Q: The target is a ferroxidase from Nematocera, with this sequence: MNPNDFIATSLIDSVTYETVCSDTLESLCDYFEEVIEETAALKHADVTYGDGVLTVKFGPPHGTYVINRQSPNRQIWLSSPTSGPKRYDFVPNKRTINEGYWLYRHDGMTLHQLLQQEISAIVGRKLDFFALPHSQPPKAD

The starting binder is a 70-residue minibinder: DPNMTPTERDMYEIEESILGMALVFYKDVRKDPKALAQFISYFVAFAKENGVNYTPEELLKFLQERKAAQ

Backbone model:
């Protein structure tokens, strides 16, 4: 197999990638901590973040989410106990390349769309993942 | 390996990341045969998407070995 067949082509350079990836994971970590703190049923949940790996343990019956930096592909990887592993590419906005969103090209969903759907179901209320950095395509002009 | 090319290093990192993610779930599901089978299927397909070819048996073996080493 040609090694280049499995390395995704990135739309951004490595410096931009590290910035937007770090911004994304840090904002997700902060928001998960806020959500868990505000949700009595999740008082046993645990959030850890280090070395580009965000781990959110909800415990049974929900399981564990892992969201991590994947620098060789300039991606964010997510593993969902509900829907399995996903790989997200950064899609920069046309006018501002250090803003954008994270897209899984296989299913056409964004990272924040998946989290909005699955985590809101776990918590039992509508959350606001779309308020976070790099969470949505720009609104249509 | 000190003689590893940049591409070989990237593939090593990709494989290590796949196994690291999978190990987290393996610990949660290993005693539930139906959940384990579904999980292994997900990660075999995901690995292939990233250029890493595991059989289900190989992936399970690697995860069992990594858990035992902890």
């Amino acid at each position: 197999m040609n090694p280049n067949d499995f390395i995704a082509t990135s739309l951004i350079d490595s410096v931009t990638y590290e910035t937007v990836c770090s911004d994304t994971l840090e904002s997700l970590c902060d928001y998960f901590e806020e959500v868990i703190e505000e949700t009595a049923a999740l008082k046993h949940a645990d959030v850890t973040y280090g070395d580009g790996v965000l781990t959110v343990k909800f415990g049974p019956p929900h399981g564990t989410y892992v969201i991590n930096r994947q620098s060789p592909n300039r991606q964010i990887w997510l593993s969902s106990p509900t829907s399995g592993p996903k790989r997200y590419d950064f899609v920069p906005n046309k006018r501002t390349i250090n803003e954008g969103y994270w897209l899984y090209r296989h299913d056409g969903m964004t990272l924040h769309q998946l989290l909005q759907q699955e985590i809101s179901a776990i918590v039992g209320r509508k959350l606001d993942f779309f308020a976070l950095p790099h969470s949505q395509p720009p609104k249509a002009d | 390996d000190p003689n590893m090319t940049p591409t070989e290093r990237d593939m090593y990192e990709i494989e290590e990341s796949i196994l690291g993610m999978a190990l987290v779930f393996y610990k949660d599901v290993r005693k539930d045969p139906k959940a384990l089978a579904q999980f292994i299927s997900y990660f075999v397909a995901f690995a292939k998407e990233n250029g890493v070819n595991y059989t289900p048996e190989e992936l399970l073996k690697f995860l069992q070995e990594r858990k035992a080493a902890q």

Where do they meet?

A: The structures and binding effects are all computed, not measured, and may be mistaken. The binder lays two helices across the target's strands and neighbouring loops. Helix 1 runs from target Pro72 past Trp77 to Thr64, while helix 2 covers target Ser83 through Arg87 and reaches Tyr104. Each mutant is compared with the parent sequence, meaning the best design so far.

Q: What is the net effect on binding of changing binder Lys67 to Tyr?

A: No net effect is predicted. This position lies in helix 3, where neither side chain keeps steady contact with the target. Lys67 stays.

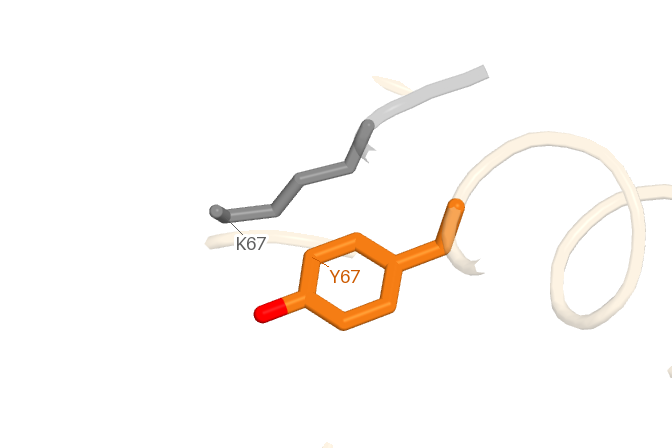
Lys67 to Tyr, with the old side chain gray and the new one orange; target residues, blue in close-ups, are too distant to appear here. Only one of the repeated predictions is pictured each time, with dashes for its possible hydrogen bonds; a bond that most other predictions lack is treated as absent in the text.

Q: Would Ser17 to Val make binding worse or better?

A: Worse, by prediction. Ser17, in helix 1, hydrogen-bonds to target Gln70 and rests against Trp77. Valine still meets Trp77 but has no hydroxyl, so the missing hydrogen bond is the likely cost.

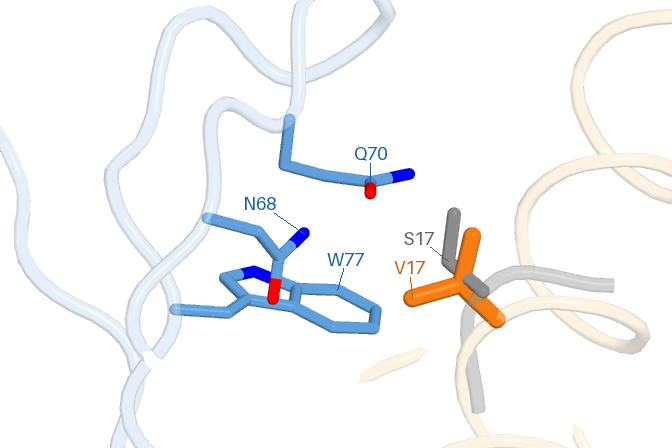
Ser17 to Val, with target Asn68, Gln70 and Trp77.

Q: Does Glu49 to Met compromise binding?

A: No, it is predicted to match the parent sequence. Glu49, in helix 2, touches target Arg87 and hydrogen-bonds to Tyr104. Methionine leans on target His106 instead, while the backbone hydrogen bond to Arg87 survives. The exchange appears even, and Glu49 stays.

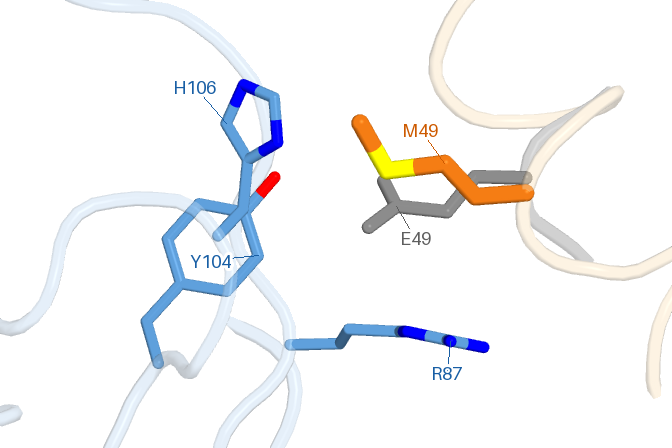
Glu49 to Met, with target Arg87, Tyr104 and His106.

Q: How does Tyr42 to Trp change affinity?

A: It is expected to raise it. Both rings sit on helix 2 and lie against target Ser83, Gly84 and Pro85. The broader indole may cover this run of small residues more fully. Binder Asn50 also gains a hydrogen bond to target Asn73. Trp42 joins the parent sequence.

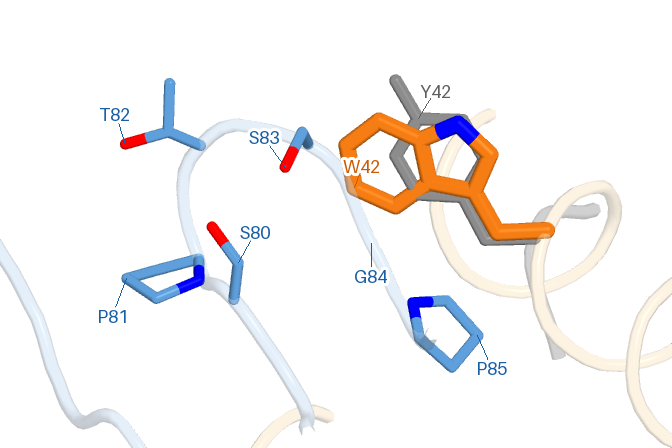
Tyr42 to Trp, with target Ser80 through Pro85.

Q: What is the net effect of Phe46 to Glu?

A: A large predicted loss in binding. From helix 2, Phe46 nestles among target Trp77, Pro85, Lys86 and Arg87. Glutamate forms a salt bridge with Arg87 but leaves Trp77 and Lys86, and binder Glu49 and Asn50 lose hydrogen bonds. Charge pairing apparently cannot repay the loss of the ring's packing.

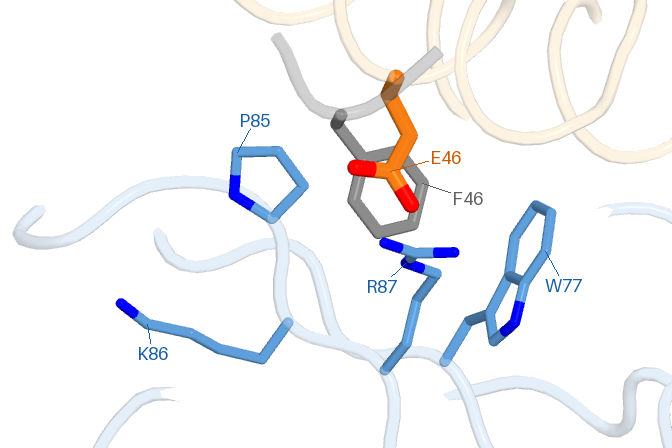
Phe46 to Glu, with target Trp77, Pro85, Lys86 and Arg87.

Q: Would Ile18 to Ala bind worse or better?

A: Neither, in the prediction. Isoleucine and alanine both reach target Trp77 from helix 1, suggesting that the extra bulk is dispensable. The parent sequence keeps Ile18.

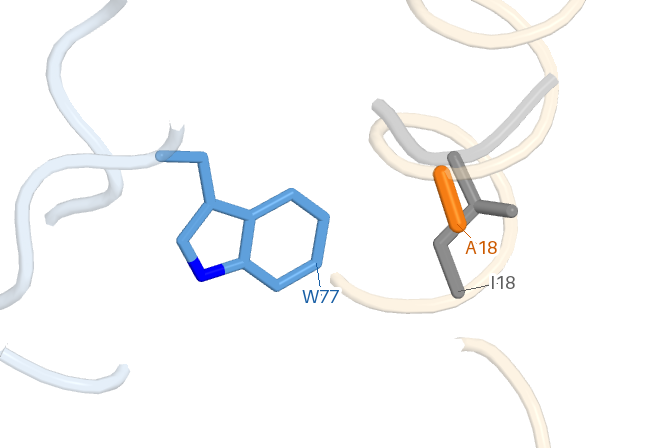
Ile18 to Ala, with target Trp77.

Q: Does Phe46 to Asn compromise binding?

A: Yes, predicted binding suffers severely. The mutant cannot be placed reliably on the target, so its contacts are unknown. A short polar amide is presumably a poor substitute for a ring against target Trp77 and Pro85.

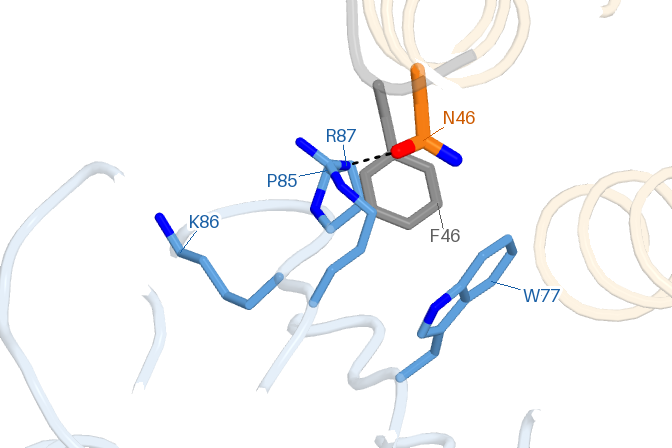
Phe46 to Asn, with target Trp77, Pro85, Lys86 and Arg87.

Q: What does Asp10 to Gly do to affinity?

A: It lowers the modelled affinity. Asp10, in helix 1, rests on target Pro72. Glycine only grazes target Ile7 and Pro72, and binder Ile14 loses its own contact with Pro72. Glycine's flexibility may loosen this part of the helix.

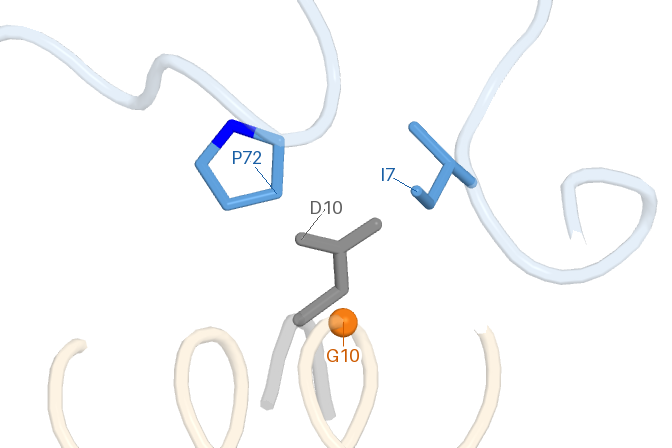
Asp10 to Gly, with target Ile7 and Pro72.

Q: What is the net effect of combining Phe46 to Val with Glu49 to Tyr?

A: A large loss in computed binding. No dependable bound arrangement emerges to compare with the ring packing of Phe46 or the hydrogen bonds of Glu49. The other position 46 mutants make valine the suspect, but this pair does not separate the two replacements.

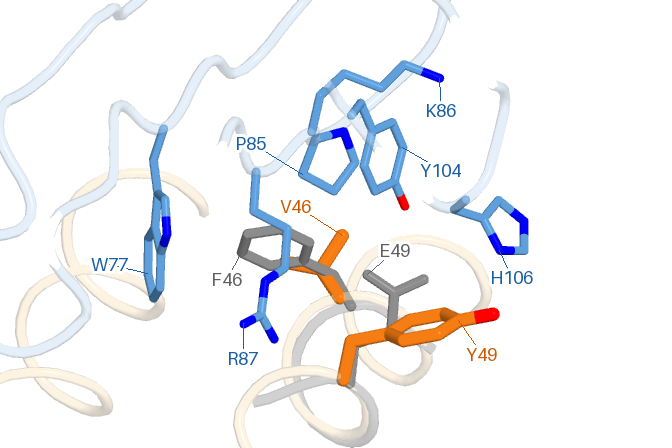
Phe46 to Val and Glu49 to Tyr, laid onto the parent's pose, with target Trp77, Pro85, Arg87, Tyr104 and His106.

Q: Would Asp10 to Met make binding worse or better?

A: Neither is expected. Methionine takes over the contact with target Pro72, so the negative charge seems unnecessary. Binder Ile14 loses Pro72 here too, which argues against that loss alone explaining the glycine result. Asp10 stays.

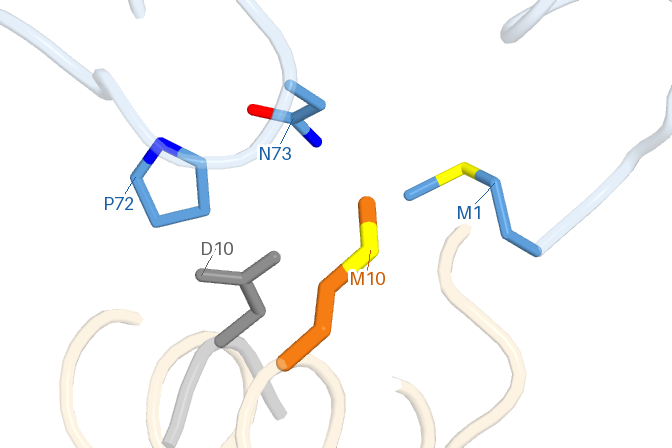
Asp10 to Met, with target Met1, Pro72 and Asn73.

Q: Does Phe46 to Gln compromise binding?

A: Yes, heavily, according to the prediction. Glutamine is longer than asparagine, yet this mutant also lacks a trustworthy position on the target. Extra reach does not seem to replace a flat, nonpolar face.

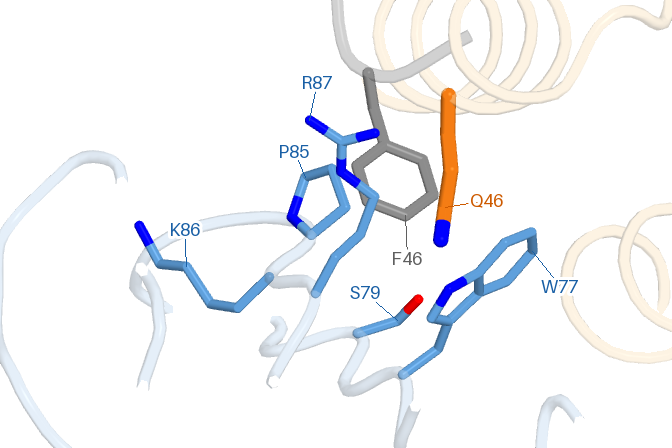
Phe46 to Gln, with target Trp77, Ser79, Pro85, Lys86 and Arg87.

Q: How does Phe46 to Leu change affinity?

A: Predicted affinity drops sharply. Leucine still touches target Trp77, Pro85 and Arg87, but not Lys86. Despite new contacts elsewhere, binder Ile14 leaves Trp77 and binder Glu49 loses both hydrogen bonds. Hydrophobicity alone looks insufficient, and the ring's shape may help seat both helices.

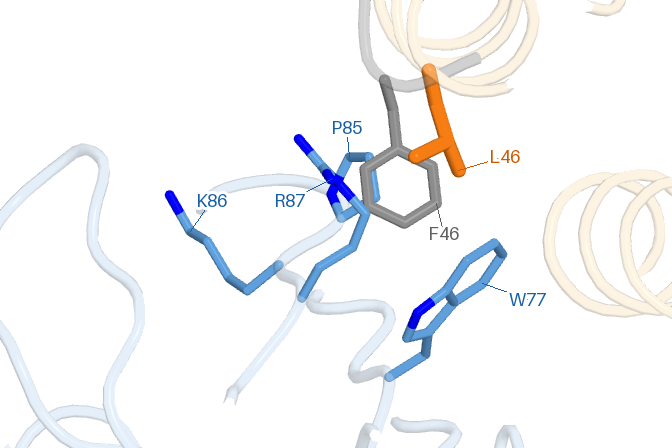
Phe46 to Leu, with target Trp77, Pro85, Lys86 and Arg87.

Q: Would Phe46 to Tyr bind worse or better?

A: Far worse, as modelled. Tyrosine keeps the ring and adds only a hydroxyl, which may lack room or a hydrogen-bond partner. With no reliable complex, there are no contacts to confirm that.

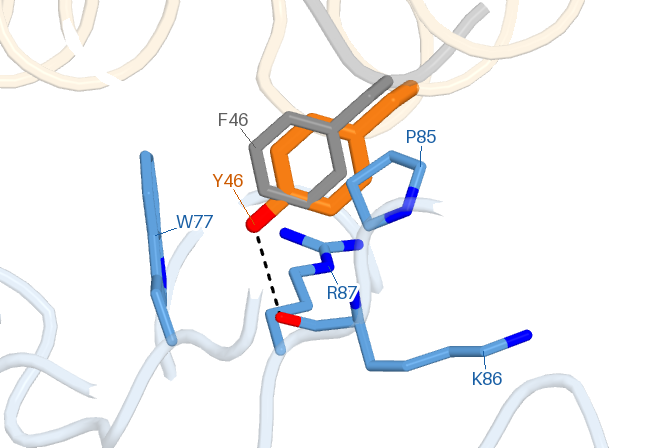
Phe46 to Tyr, with target Trp77, Pro85, Lys86 and Arg87.

Q: Does Phe46 to Asp compromise binding?

A: Yes, the predicted loss is large. Like glutamate, aspartate keeps target Pro85 and forms a salt bridge with Arg87 while giving up Trp77 and Lys86. Binder Ile14 also loses Trp77, and binder Glu49 its hydrogen bonds. Despite the nearby arginine, this patch seems to need nonpolar cover.

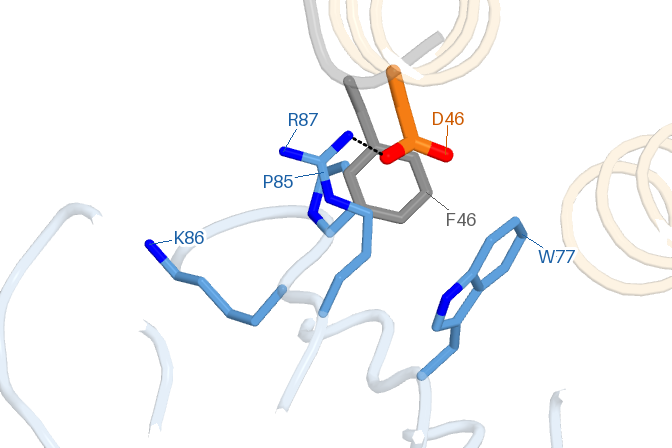
Phe46 to Asp, with target Trp77, Pro85, Lys86 and Arg87.

Q: What is the net effect of Phe25 to Gln?

A: A net gain in predicted binding. Phe25, in helix 1, lies against target Ser80 and Pro81. Glutamine instead hydrogen-bonds to target Ser79 and the backbone of Thr64. Its amide probably suits this spot by engaging polar groups that a phenyl ring cannot. Gln25 joins Trp42 in the parent sequence.

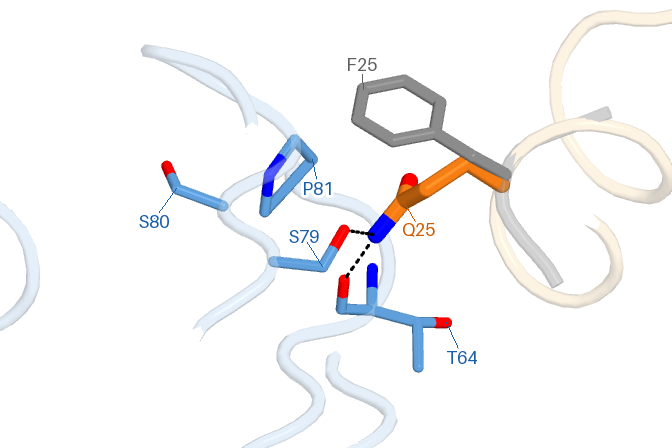
Phe25 to Gln, with target Thr64, Ser79, Ser80 and Pro81.

Q: Would Ile14 to Thr together with Glu49 to Tyr bind worse or better?

A: Neither, by computation. In helix 1, position 14 trades packing against target Pro72 and Trp77 for a hydrogen bond to Gln70. Position 49 gives up its hydrogen bonds to target Arg87 and Tyr104, lying against Arg87 and His106 and hydrogen-bonding to the latter. The replacements could each be neutral or could offset one another. Neither is kept.

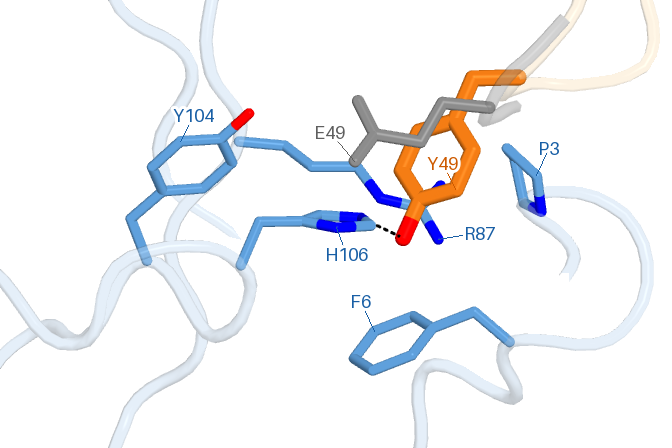
Glu49 to Tyr, with target Pro3, Phe6, Arg87, Tyr104 and His106.

Q: Does Asp10 to Ala compromise binding?

A: No, predicted binding holds level, and Asp10 stays. Alanine, like glycine, only brushes target Pro72, but it favors a helix. That points to backbone flexibility, more than lost contact, as glycine's problem.

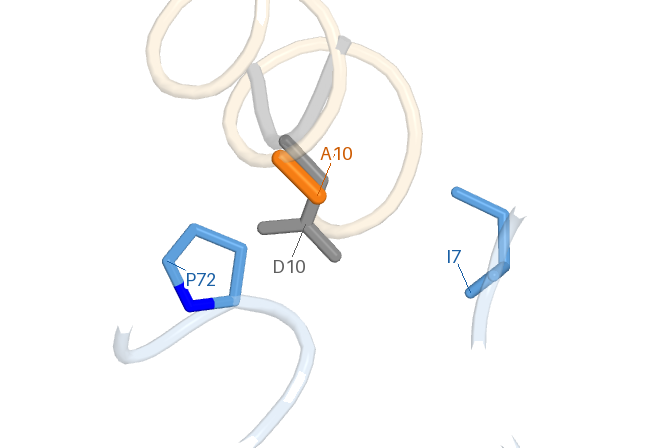
Asp10 to Ala, with target Ile7 and Pro72.

Q: How does Ile14 to Trp change affinity?

A: It is predicted to lower it. Isoleucine touches both target Pro72 and Trp77, whereas tryptophan keeps only Trp77, and binder Glu13 loses Pro72 as well. The bulky ring may push this part of helix 1 away from the proline.

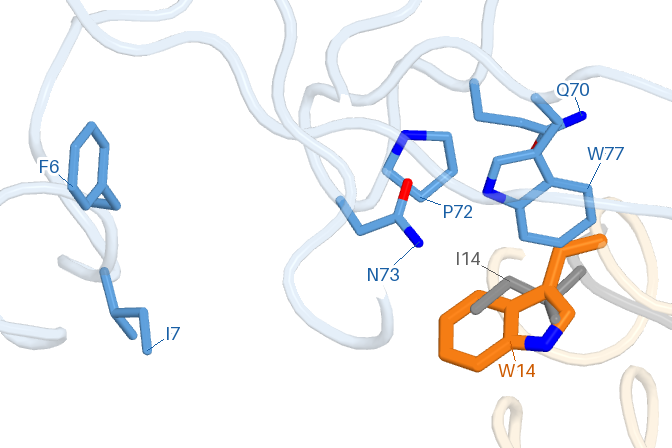
Ile14 to Trp, with target Phe6, Ile7, Gln70, Pro72, Asn73 and Trp77.

Q: What is the net effect of Glu13 to Ile together with Phe39 to Gln?

A: A net gain in modelled binding, so both are kept. In helix 1, isoleucine meets target Pro72 as glutamate does, perhaps offering a better nonpolar match. In helix 2, Phe39 rests on target Pro81, while glutamine only skims Ser80 and Pro81. Binder Gln25 now settles against that proline, possibly using the freed space. Neither replacement can be credited alone.

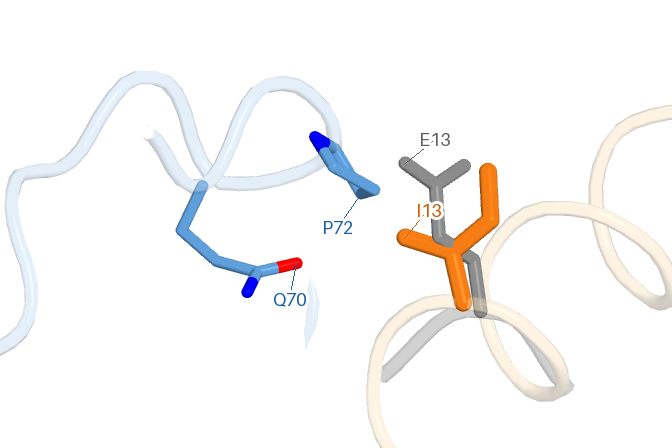
Glu13 to Ile, with target Gln70 and Pro72.

Q: Which design comes out best overall?

A: The one combining Glu13 to Ile, Phe25 to Gln, Phe39 to Gln and Tyr42 to Trp. It is predicted to bind far better than the start, with a confidently modelled interface.

Its sequence is: DPNMTPTERDMYIIEESILGMALVQYKDVRKDPKALAQQISWFVAFAKENGVNYTPEELLKFLQERKAAQ

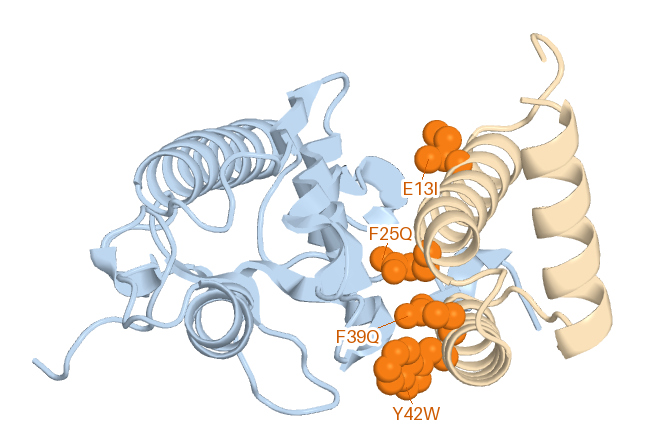
The final complex, with the target pale blue, the binder pale orange and side chains that differ from the start as orange spheres.

Q: What does this target want from a binder?

A: Above all, the predictions favor phenylalanine at binder position 46, against target Trp77, Pro85, Lys86 and Arg87. Acids, amides, leucine and even tyrosine fare far worse there. On the same helix, they prefer tryptophan's broad ring at 42, over target Ser83 through Pro85.

On helix 1, they favor hydrogen-bonding side chains where the target offers partners: serine at 17 for Gln70, and glutamine at 25 for Thr64 and Ser79. A moderately sized residue such as isoleucine suits binder position 14, and isoleucine at 13 is supported in combination with glutamine at 39. Binder positions 18, 49 and 67 tolerate the single replacements tried, and 10 accepts alanine or methionine. The predictions argue against glycine at 10, tryptophan at 14, valine at 17 and, most strongly, giving up Phe46.